# Tuning an antibody against a staphylococcal helix-turn-helix protein

The target is a DNA-binding helix-turn-helix protein from Staphylococcus: MGIGEGIRKMRKQHKLTMDQLANNLNTTFPKQSNFTKSKISKWENEKEEPRLSSAKLIAEYFKISLDELYDSNSSGVKNNLSNKDKITAHVSEDVSDSEMKEIVNFIEYIKSKRNTNSNSDK

The starting antibody Fv, numbered sequentially along each chain, is: VH: EVKLEESGGGLVQPGGSMKLSCAASGFTFSDYSMNWVRQSPEKGLEWVAEIQSKRDKYAIYYAESVKERFTILRDDSKSSVYLQMNSLRAEDTGIYYCSRDGDYDDPNPVRGFEVWGAGTTVTVSS VL: DIQMTQSPTSLSASVGETVTITCRTSENILNNLTWYQQKQGKSPQVLVYNAKKLVDGVPSRFSGSGSGTQYSLKINSLQPEDFGTYYCQHLFYPPWTFGGGTKLEIK

Backbone model:
Amino acid sequence: MGIGEGIRKMRKQHKLTMDQLANNLNTTFPKQSNFTKSKISKWENEKEEPRLSSAKLIAEYFKISLDELYDSNSSGVKNNLSNKDKITAHVSEDVSDSEMKEIVNFIEYIKSKRNTNSNSDK
Amino acid sequence: EVKLEESGGGLVQPGGSMKLSCAASGFTFSDYSMNWVRQSPEKGLEWVAEIQSKRDKYAIYYAESVKERFTILRDDSKSSVYLQMNSLRAEDTGIYYCSRDGDYDDPNPVRGFEVWGAGTTVTVSS
Amino acid sequence: DIQMTQSPTSLSASVGETVTITCRTSENILNNLTWYQQKQGKSPQVLVYNAKKLVDGVPSRFSGSGSGTQYSLKINSLQPEDFGTYYCQHLFYPPWTFGGGTKLEIK
């Protein structure tokens, strides 16, 4: 499943047209974005992928994680423990700042690998 | 003539179960999200559940107060939406409406619950 | 969850008066607000959506206003058919919370 399905799911869940979503994103992030109906349509129909910066703003607008945006599967309803809570349970107060940075970098690596077949240069 | 008609309400004891039905006509049912909304004198209008269209893969959402006790279902071949209610409580008492959402793939939809039935009354009392 | 605080809870007014009903939200909802009218014994009907847009066929004496966390429904030159209960609802993110309602009674 691609991010386009996740964007459509969240847009429809929030009862927005593509134009309204674009306008809301631009109003919420006025110096960081130039969203259009056309871009949202291309992303939802998998004609192109958003840049990571755009995906982050969309996730922030909907108050969800990037993982949730990329994973449009709603099966997580039965699993009430959020990914944040699961990570928190493993990294408690005895993890240093440098160790936390490595953990975050590894999480981002896994996410980027998920978006490409195995040829991720990032 | 777009029309929604609820049925299946009545008196039920706390802890009991009940299934509500909503029959739709006058529009292409499979293209629309459908909702249940309930009303009581104490709380007014309260959204209960949503089931999205076939195109949106029948995605389902619940209010926290009914989650894991209520199940929303639809049958597009019968143009119908259902609400299975289990483990009923006194606070579930009210008039239950089904409603049709706007079509948010249109450029200028009415944003809101556009079409409502007349409602069916559920009374949870010992 | 977004809390919706609607005021007043009830209101009595005479035909021809102007009334205003207010809806406050616990966070900015970017004008994603819908007003419903429910006449006694009937189901709700949408009057205003996107804070300010009238549904076709709604009399122009109704108007919506506001932004951010404060929204209002104004009824100019109140008519006998306007009595009933009015609800605001946000459509920003689920759950789709309604205000507590305003019962409008005509003197």

All structures and mutation effects described here come from computation, and none has been measured in the lab.

## CDR-H3 and CDR-L1

The first mutant combines heavy-chain p.Arg111Asn with light-chain p.Leu30Phe, and it is predicted to strengthen binding. In CDR-H3, Arg111 hydrogen bonds to the backbone of target Lys15. Asn111 keeps that bond and adds one to target Gln20, while removing a positive charge from beside a lysine. In CDR-L1, Leu30 rests against target Asn24, whereas the larger Phe30 only grazes Asn24, Thr28 and Tyr61.

The antibody also shifts on the target, so that light-chain Phe92 gains packing against target His14 and light-chain Trp96 loses it. Neither mutation can take the credit alone, and both are carried forward in the best design so far.

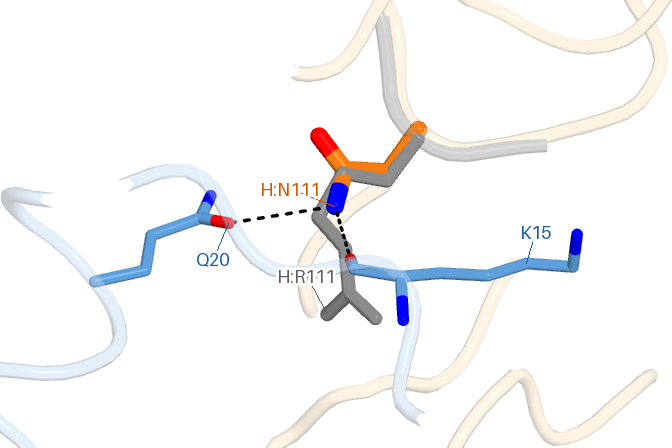
Heavy-chain p.Arg111Asn near target Lys15 and Gln20, with the old binder laid onto the new pose, the old side chain gray, the new one orange and target residues blue. Here and below, any dashes link polar atoms that lie close in one sampled model; some don't hold up in repeat predictions, and the text doesn't count them.

## The rim at CDR-H2 and CDR-L1

Pairing heavy-chain p.Arg55Ala with light-chain p.Phe30Leu is disfavored by the calculation. Arg55, in CDR-H2, packs against target Arg8 even though both are positive. Alanine removes the repulsion but hardly reaches Arg8. The restored Leu30 settles against target Tyr61 as the pose moves. The packing of Arg55 may be worth more than its charge costs, or Phe30 may be the better fit, and this mutant cannot separate the two. Arg55 and Phe30 stay.

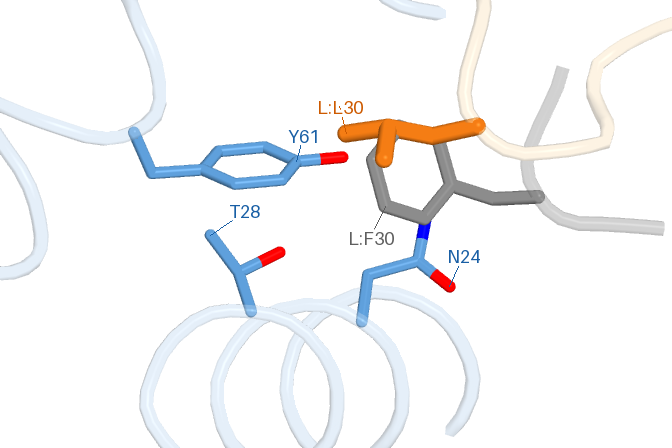
Light-chain p.Phe30Leu beside target Asn24, Thr28 and Tyr61.

## The heavy chain along the target's basic helix

For heavy-chain p.Tyr104Phe, the predicted effect is strongly negative. Tyr104, in CDR-H3, lies against target Lys12, Lys15 and Leu16, where a helix runs into a loop, and its backbone hydrogen bonds to target Arg11. With phenylalanine, the calculation finds no reliable placement for the antibody. Only a hydroxyl has been removed, and the known hydrogen bond uses the backbone, so the contacts do not explain a loss this large. The hydroxyl may suit these polar surroundings or help to shape the loop. Tyr104 is retained.

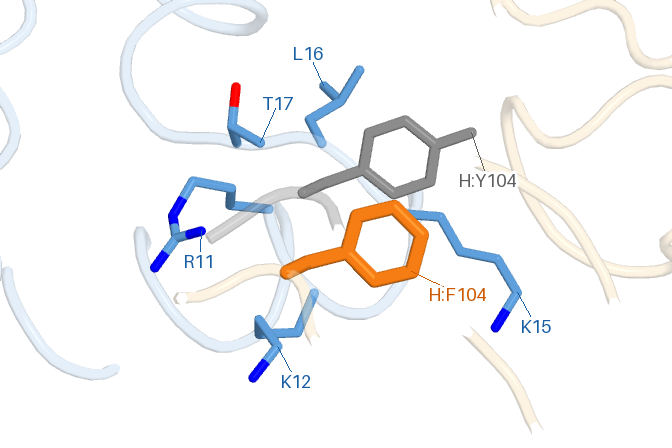
Heavy-chain p.Tyr104Phe among target Arg11, Lys12, Lys15, Leu16 and Thr17.

The heavy-chain double mutant p.Asp56Ser and p.Tyr104Pro is predicted to weaken binding greatly. Asp56, in CDR-H2, forms salt bridges with target Arg8 and Lys12 and also packs against the lysine. Serine has no charge to offer them. Proline at 104 removes the aromatic ring and constrains the CDR-H3 backbone. Again no trustworthy pose emerges, and the mutant is dropped. Since a much milder change at 104 is already so costly, this result says little about Asp56 itself.

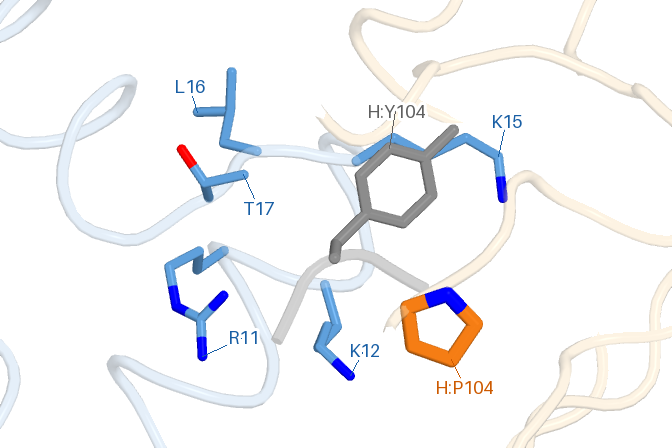
Heavy-chain p.Tyr104Pro, laid onto the earlier design's pose, with target Arg11, Lys12, Lys15, Leu16 and Thr17.

The calculation disfavors heavy-chain p.Lys57Asn. Lys57, in CDR-H2, makes a salt bridge with target Glu5, an acidic spot on an otherwise largely basic helix face. The shorter, neutral asparagine makes no lasting contact with the target. Losing that charge pair is the likely cause, and the design keeps Lys57.

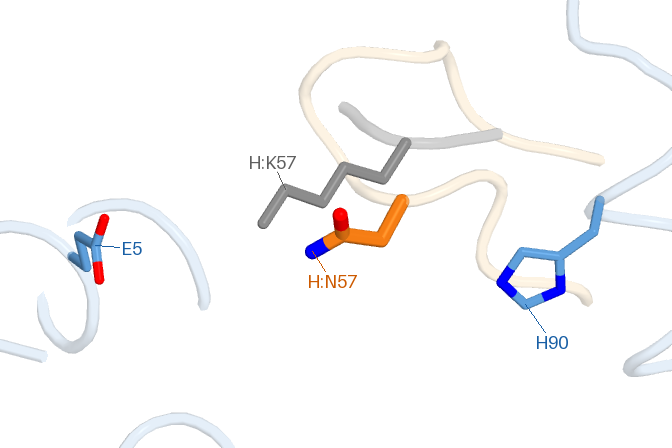
Heavy-chain p.Lys57Asn with target Glu5 and His90.

## Around target Gln13 and Lys15

Light-chain p.Trp96Tyr is predicted to strengthen binding substantially. Trp96, in CDR-L3, packs against target Gln13 and Lys15. Tyr96 keeps the Lys15 packing and hydrogen bonds to the backbone of Gln13. Nearby, light-chain Asn32 gains a hydrogen bond to the backbone of target His14.

An aromatic ring is a good partner for the long hydrocarbon stem of a lysine. One plausible reading is that a single ring provides this with less bulk than tryptophan, letting the light chain sit more comfortably against the end of the helix. This mutant becomes the best design so far.

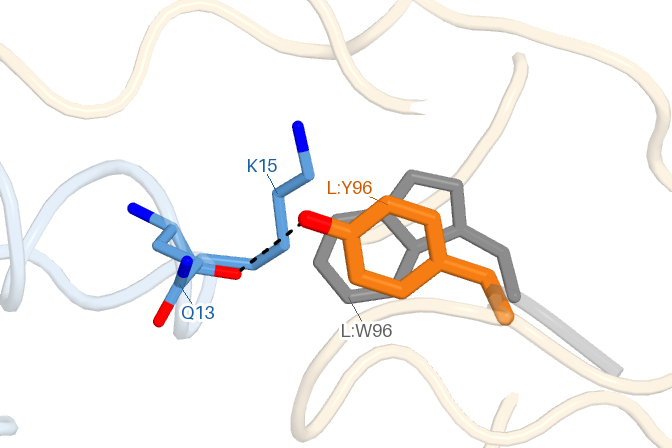
Light-chain p.Trp96Tyr against target Gln13 and Lys15.

With heavy-chain p.Asp101Glu, predicted binding is essentially unchanged. Asp101, in CDR-H3, packs against target Lys15 and forms a salt bridge with it. Glutamate does the same from a shifted pose. The flexible lysine seems able to meet an acid of either length, and with nothing gained, Asp101 stays.

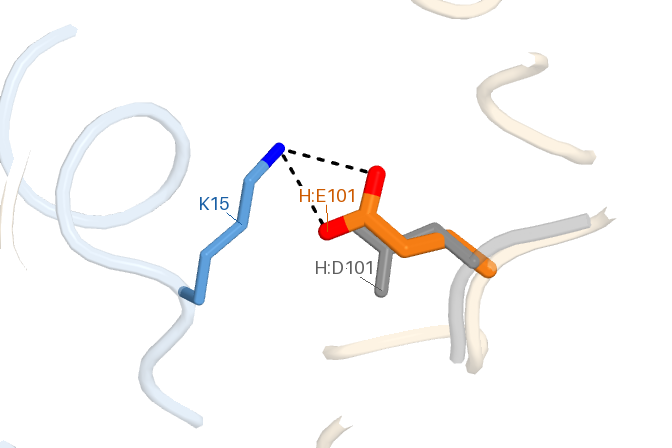
Heavy-chain p.Asp101Glu beside target Lys15, with the old binder laid onto the new pose.

## The outer edge of CDR-L3

The calculation is indifferent to light-chain p.Pro94Tyr. Pro94 packs against target Gln13, while the much larger tyrosine only brushes Gln13 and Val77. The pose adjusts, and the neighboring light-chain Tyr93 picks up packing against Gln13, which may make up for what position 94 gives away. The mutation is not adopted.

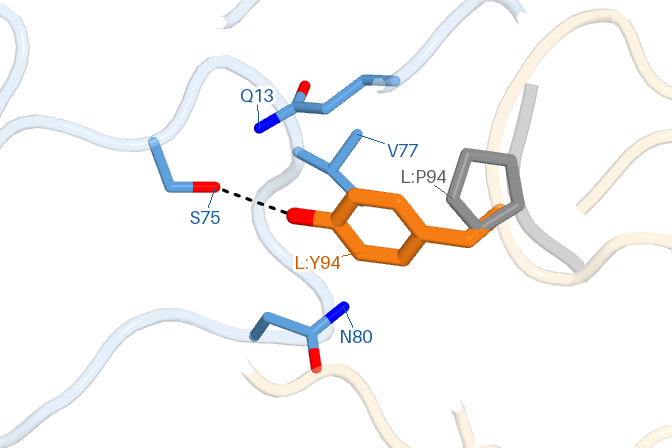
Light-chain p.Pro94Tyr with target Gln13, Ser75, Val77 and Asn80.

Light-chain p.Tyr93Ser also has a neutral predicted effect. Tyr93 lies against target His14, and serine makes only glancing contact with Gln13 and His14. Giving up a whole ring at no clear cost suggests that this contact contributes little, however substantial it looks in the model. The design continues with Tyr93.

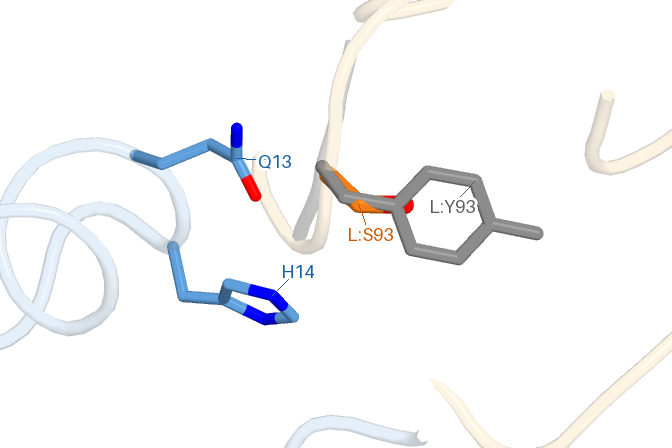
Light-chain p.Tyr93Ser near target Gln13 and His14.

## CDR-H3 and CDR-L3 along the first helix

Heavy-chain p.Asp105Lys together with light-chain p.Pro94Ile is strongly disfavored by the calculation. Asp105 forms salt bridges with target Arg8, Arg11 and Lys12, which cluster on one side of the helix. Lys105 brings a positive charge to that positive patch and holds no stable contact with it. Ile94 only skims target Gln13, where the proline packed.

As the pose changes, heavy-chain Tyr104 loses its backbone hydrogen bond to target Arg11 and its packing against Lys15 and Leu16, although heavy-chain Asn111 gains packing against Lys15. The charge reversal is the likelier culprit, given that position 94 tolerates tyrosine, but neither mutation is tested alone. Both are discarded.

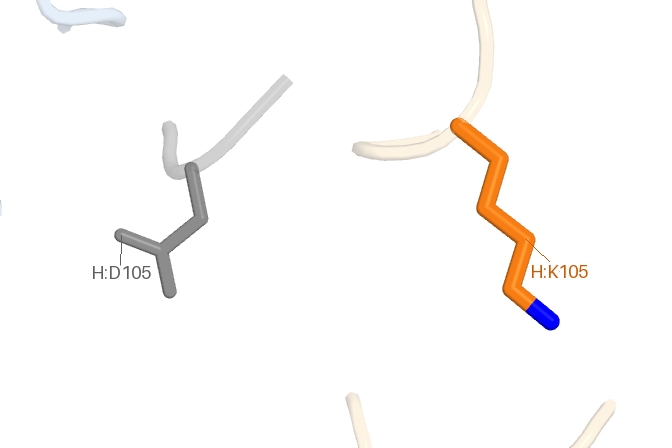
Heavy-chain p.Asp105Lys, with the old binder laid onto the new pose and no target residue close enough to be drawn.

## The walls around target Lys15

The predicted effect of light-chain p.Leu91Ser is negative. Leu91, in CDR-L3, packs against target Lys15, and so does the serine, so the contacts alone do not account for the difference. A small polar side chain probably covers the lysine's stem less well than leucine does. Leu91 remains.

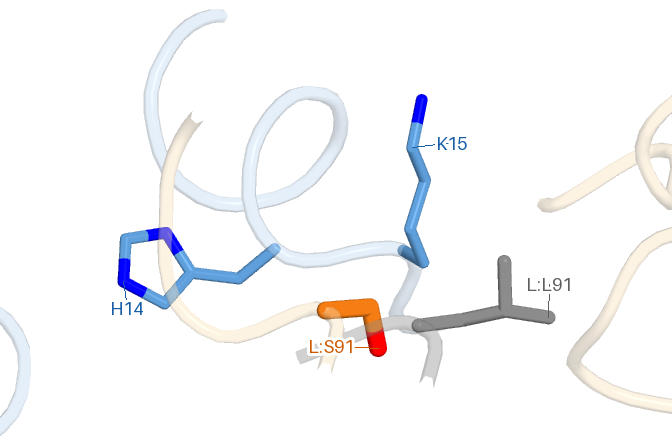
Light-chain p.Leu91Ser beside target His14 and Lys15.

Heavy-chain p.Ser33Lys is predicted to weaken binding. Ser33, in CDR-H1, sits just within reach of target Lys15. The lysine makes more contact, packing against target Lys12 and hydrogen bonding to its backbone, but it also puts a positive charge close to Lys15. That repulsion appears to outweigh the new interactions, and Ser33 is kept.

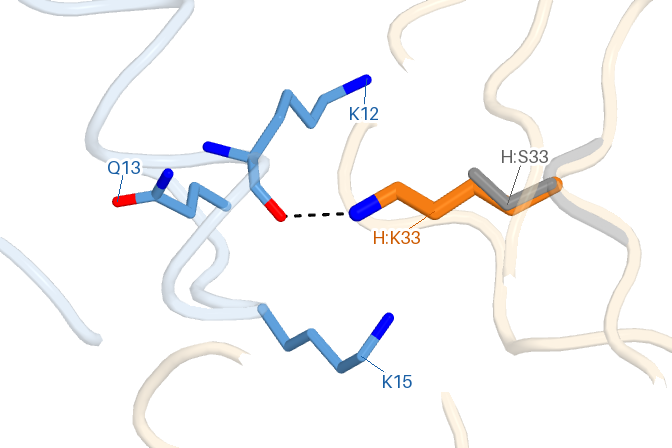
Heavy-chain p.Ser33Lys with target Lys12, Gln13 and Lys15, the old binder laid onto the new pose.

Light-chain p.Tyr96Phe is neither favored nor disfavored by the calculation. Phenylalanine preserves the packing against target Lys15 but cannot make the tyrosine's hydrogen bond to the Gln13 backbone. That bond therefore seems dispensable, and the earlier gain over tryptophan more likely comes from the size and shape of the ring. The same loss of a hydroxyl is very costly at heavy-chain 104, so a substitution has to be judged in its own surroundings. Tyr96 stays in place.

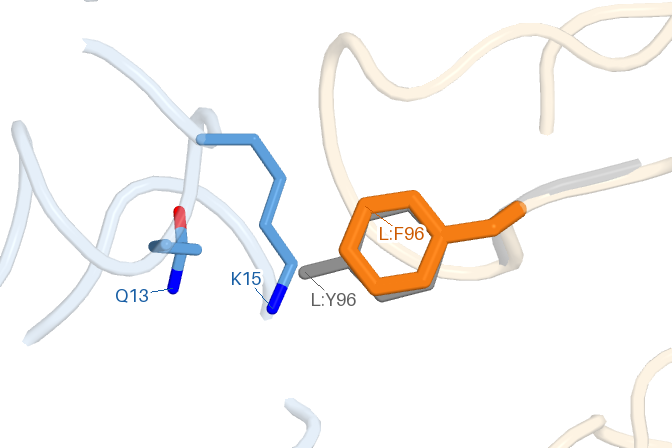
Light-chain p.Tyr96Phe against target Gln13 and Lys15, with the old binder laid onto the new pose.

## The flanks of target Lys12 and His14

Heavy-chain p.Gln52Glu makes no appreciable difference to predicted binding. Gln52, in CDR-H2, lightly touches target Lys12, Gln13 and Lys15. After a shift in pose, glutamate is just as loosely in touch with Lys12 and Gln13 and forms no salt bridge. A negative charge near this basic surface apparently needs a well-placed partner to help. Gln52 is left as it is.

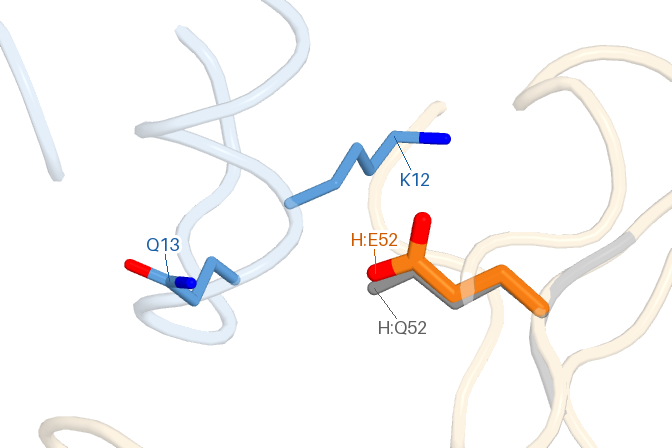
Heavy-chain p.Gln52Glu near target Lys12 and Gln13, with the old binder laid onto the new pose.

Light-chain p.Phe92His is favored by the calculation. Both the old and the new ring at this CDR-L3 position pack against target His14, so the contacts give no clear explanation. The smaller, more polar histidine may simply be a better match for a polar neighbor. The mutation is carried forward.

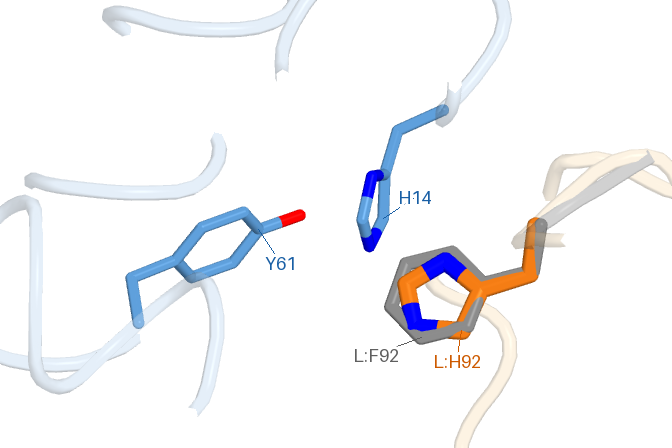
Light-chain p.Phe92His with target His14 and Tyr61, the old binder laid onto the new pose.

## The resulting antibody

That last mutant is the best design overall. It carries heavy-chain p.Arg111Asn and light-chain p.Leu30Phe, p.Phe92His and p.Trp96Tyr. Its interface is modelled with confidence, and it is predicted to bind much more strongly than the starting antibody.

Its sequence is: VH: EVKLEESGGGLVQPGGSMKLSCAASGFTFSDYSMNWVRQSPEKGLEWVAEIQSKRDKYAIYYAESVKERFTILRDDSKSSVYLQMNSLRAEDTGIYYCSRDGDYDDPNPVNGFEVWGAGTTVTVSS VL: DIQMTQSPTSLSASVGETVTITCRTSENIFNNLTWYQQKQGKSPQVLVYNAKKLVDGVPSRFSGSGSGTQYSLKINSLQPEDFGTYYCQHLHYPPYTFGGGTKLEIK

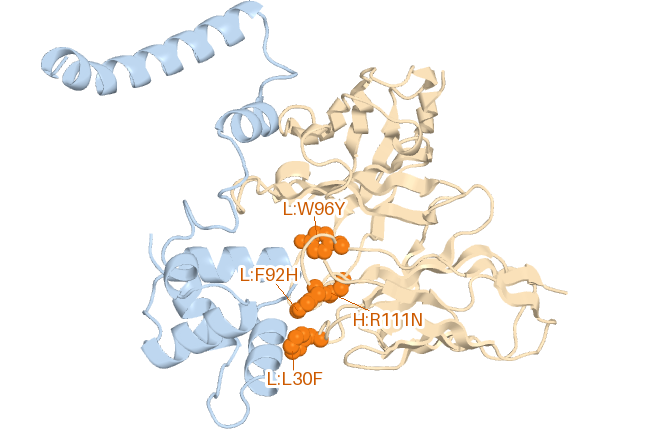
The whole final complex, with the target pale blue, the binder pale orange and the side chains that differ from the start shown as orange spheres.

## What this target wants from a binder

The predictions favor matching the charges along the target's first helix. Acidic heavy-chain Asp56 and Asp105 face Arg8, Arg11 and Lys12, while basic heavy-chain Lys57 meets Glu5. Heavy-chain Tyr104 lies at the end of this helix and is best left alone, since even phenylalanine is strongly disfavored.

Target Lys15 is the hub of the modelled interface. Its charge is met by heavy-chain Glu50 and by either acid at heavy-chain 101, and its backbone by heavy-chain Asn111 and light-chain Asn32. For packing against it, the calculation prefers leucine to serine at light-chain 91, and tyrosine or phenylalanine to tryptophan at light-chain 96. Beside target His14, it prefers histidine at light-chain 92. Light-chain Phe30 ends up against target Asn24 and Tyr61, though its own contribution is not isolated. Light-chain 93 and 94 and heavy-chain 52 each tolerate a substitution without gain.

The predictions argue against adding positive charge near Lys15 or the basic patch, against giving up established salt bridges, and against assuming that more contacts make a better design.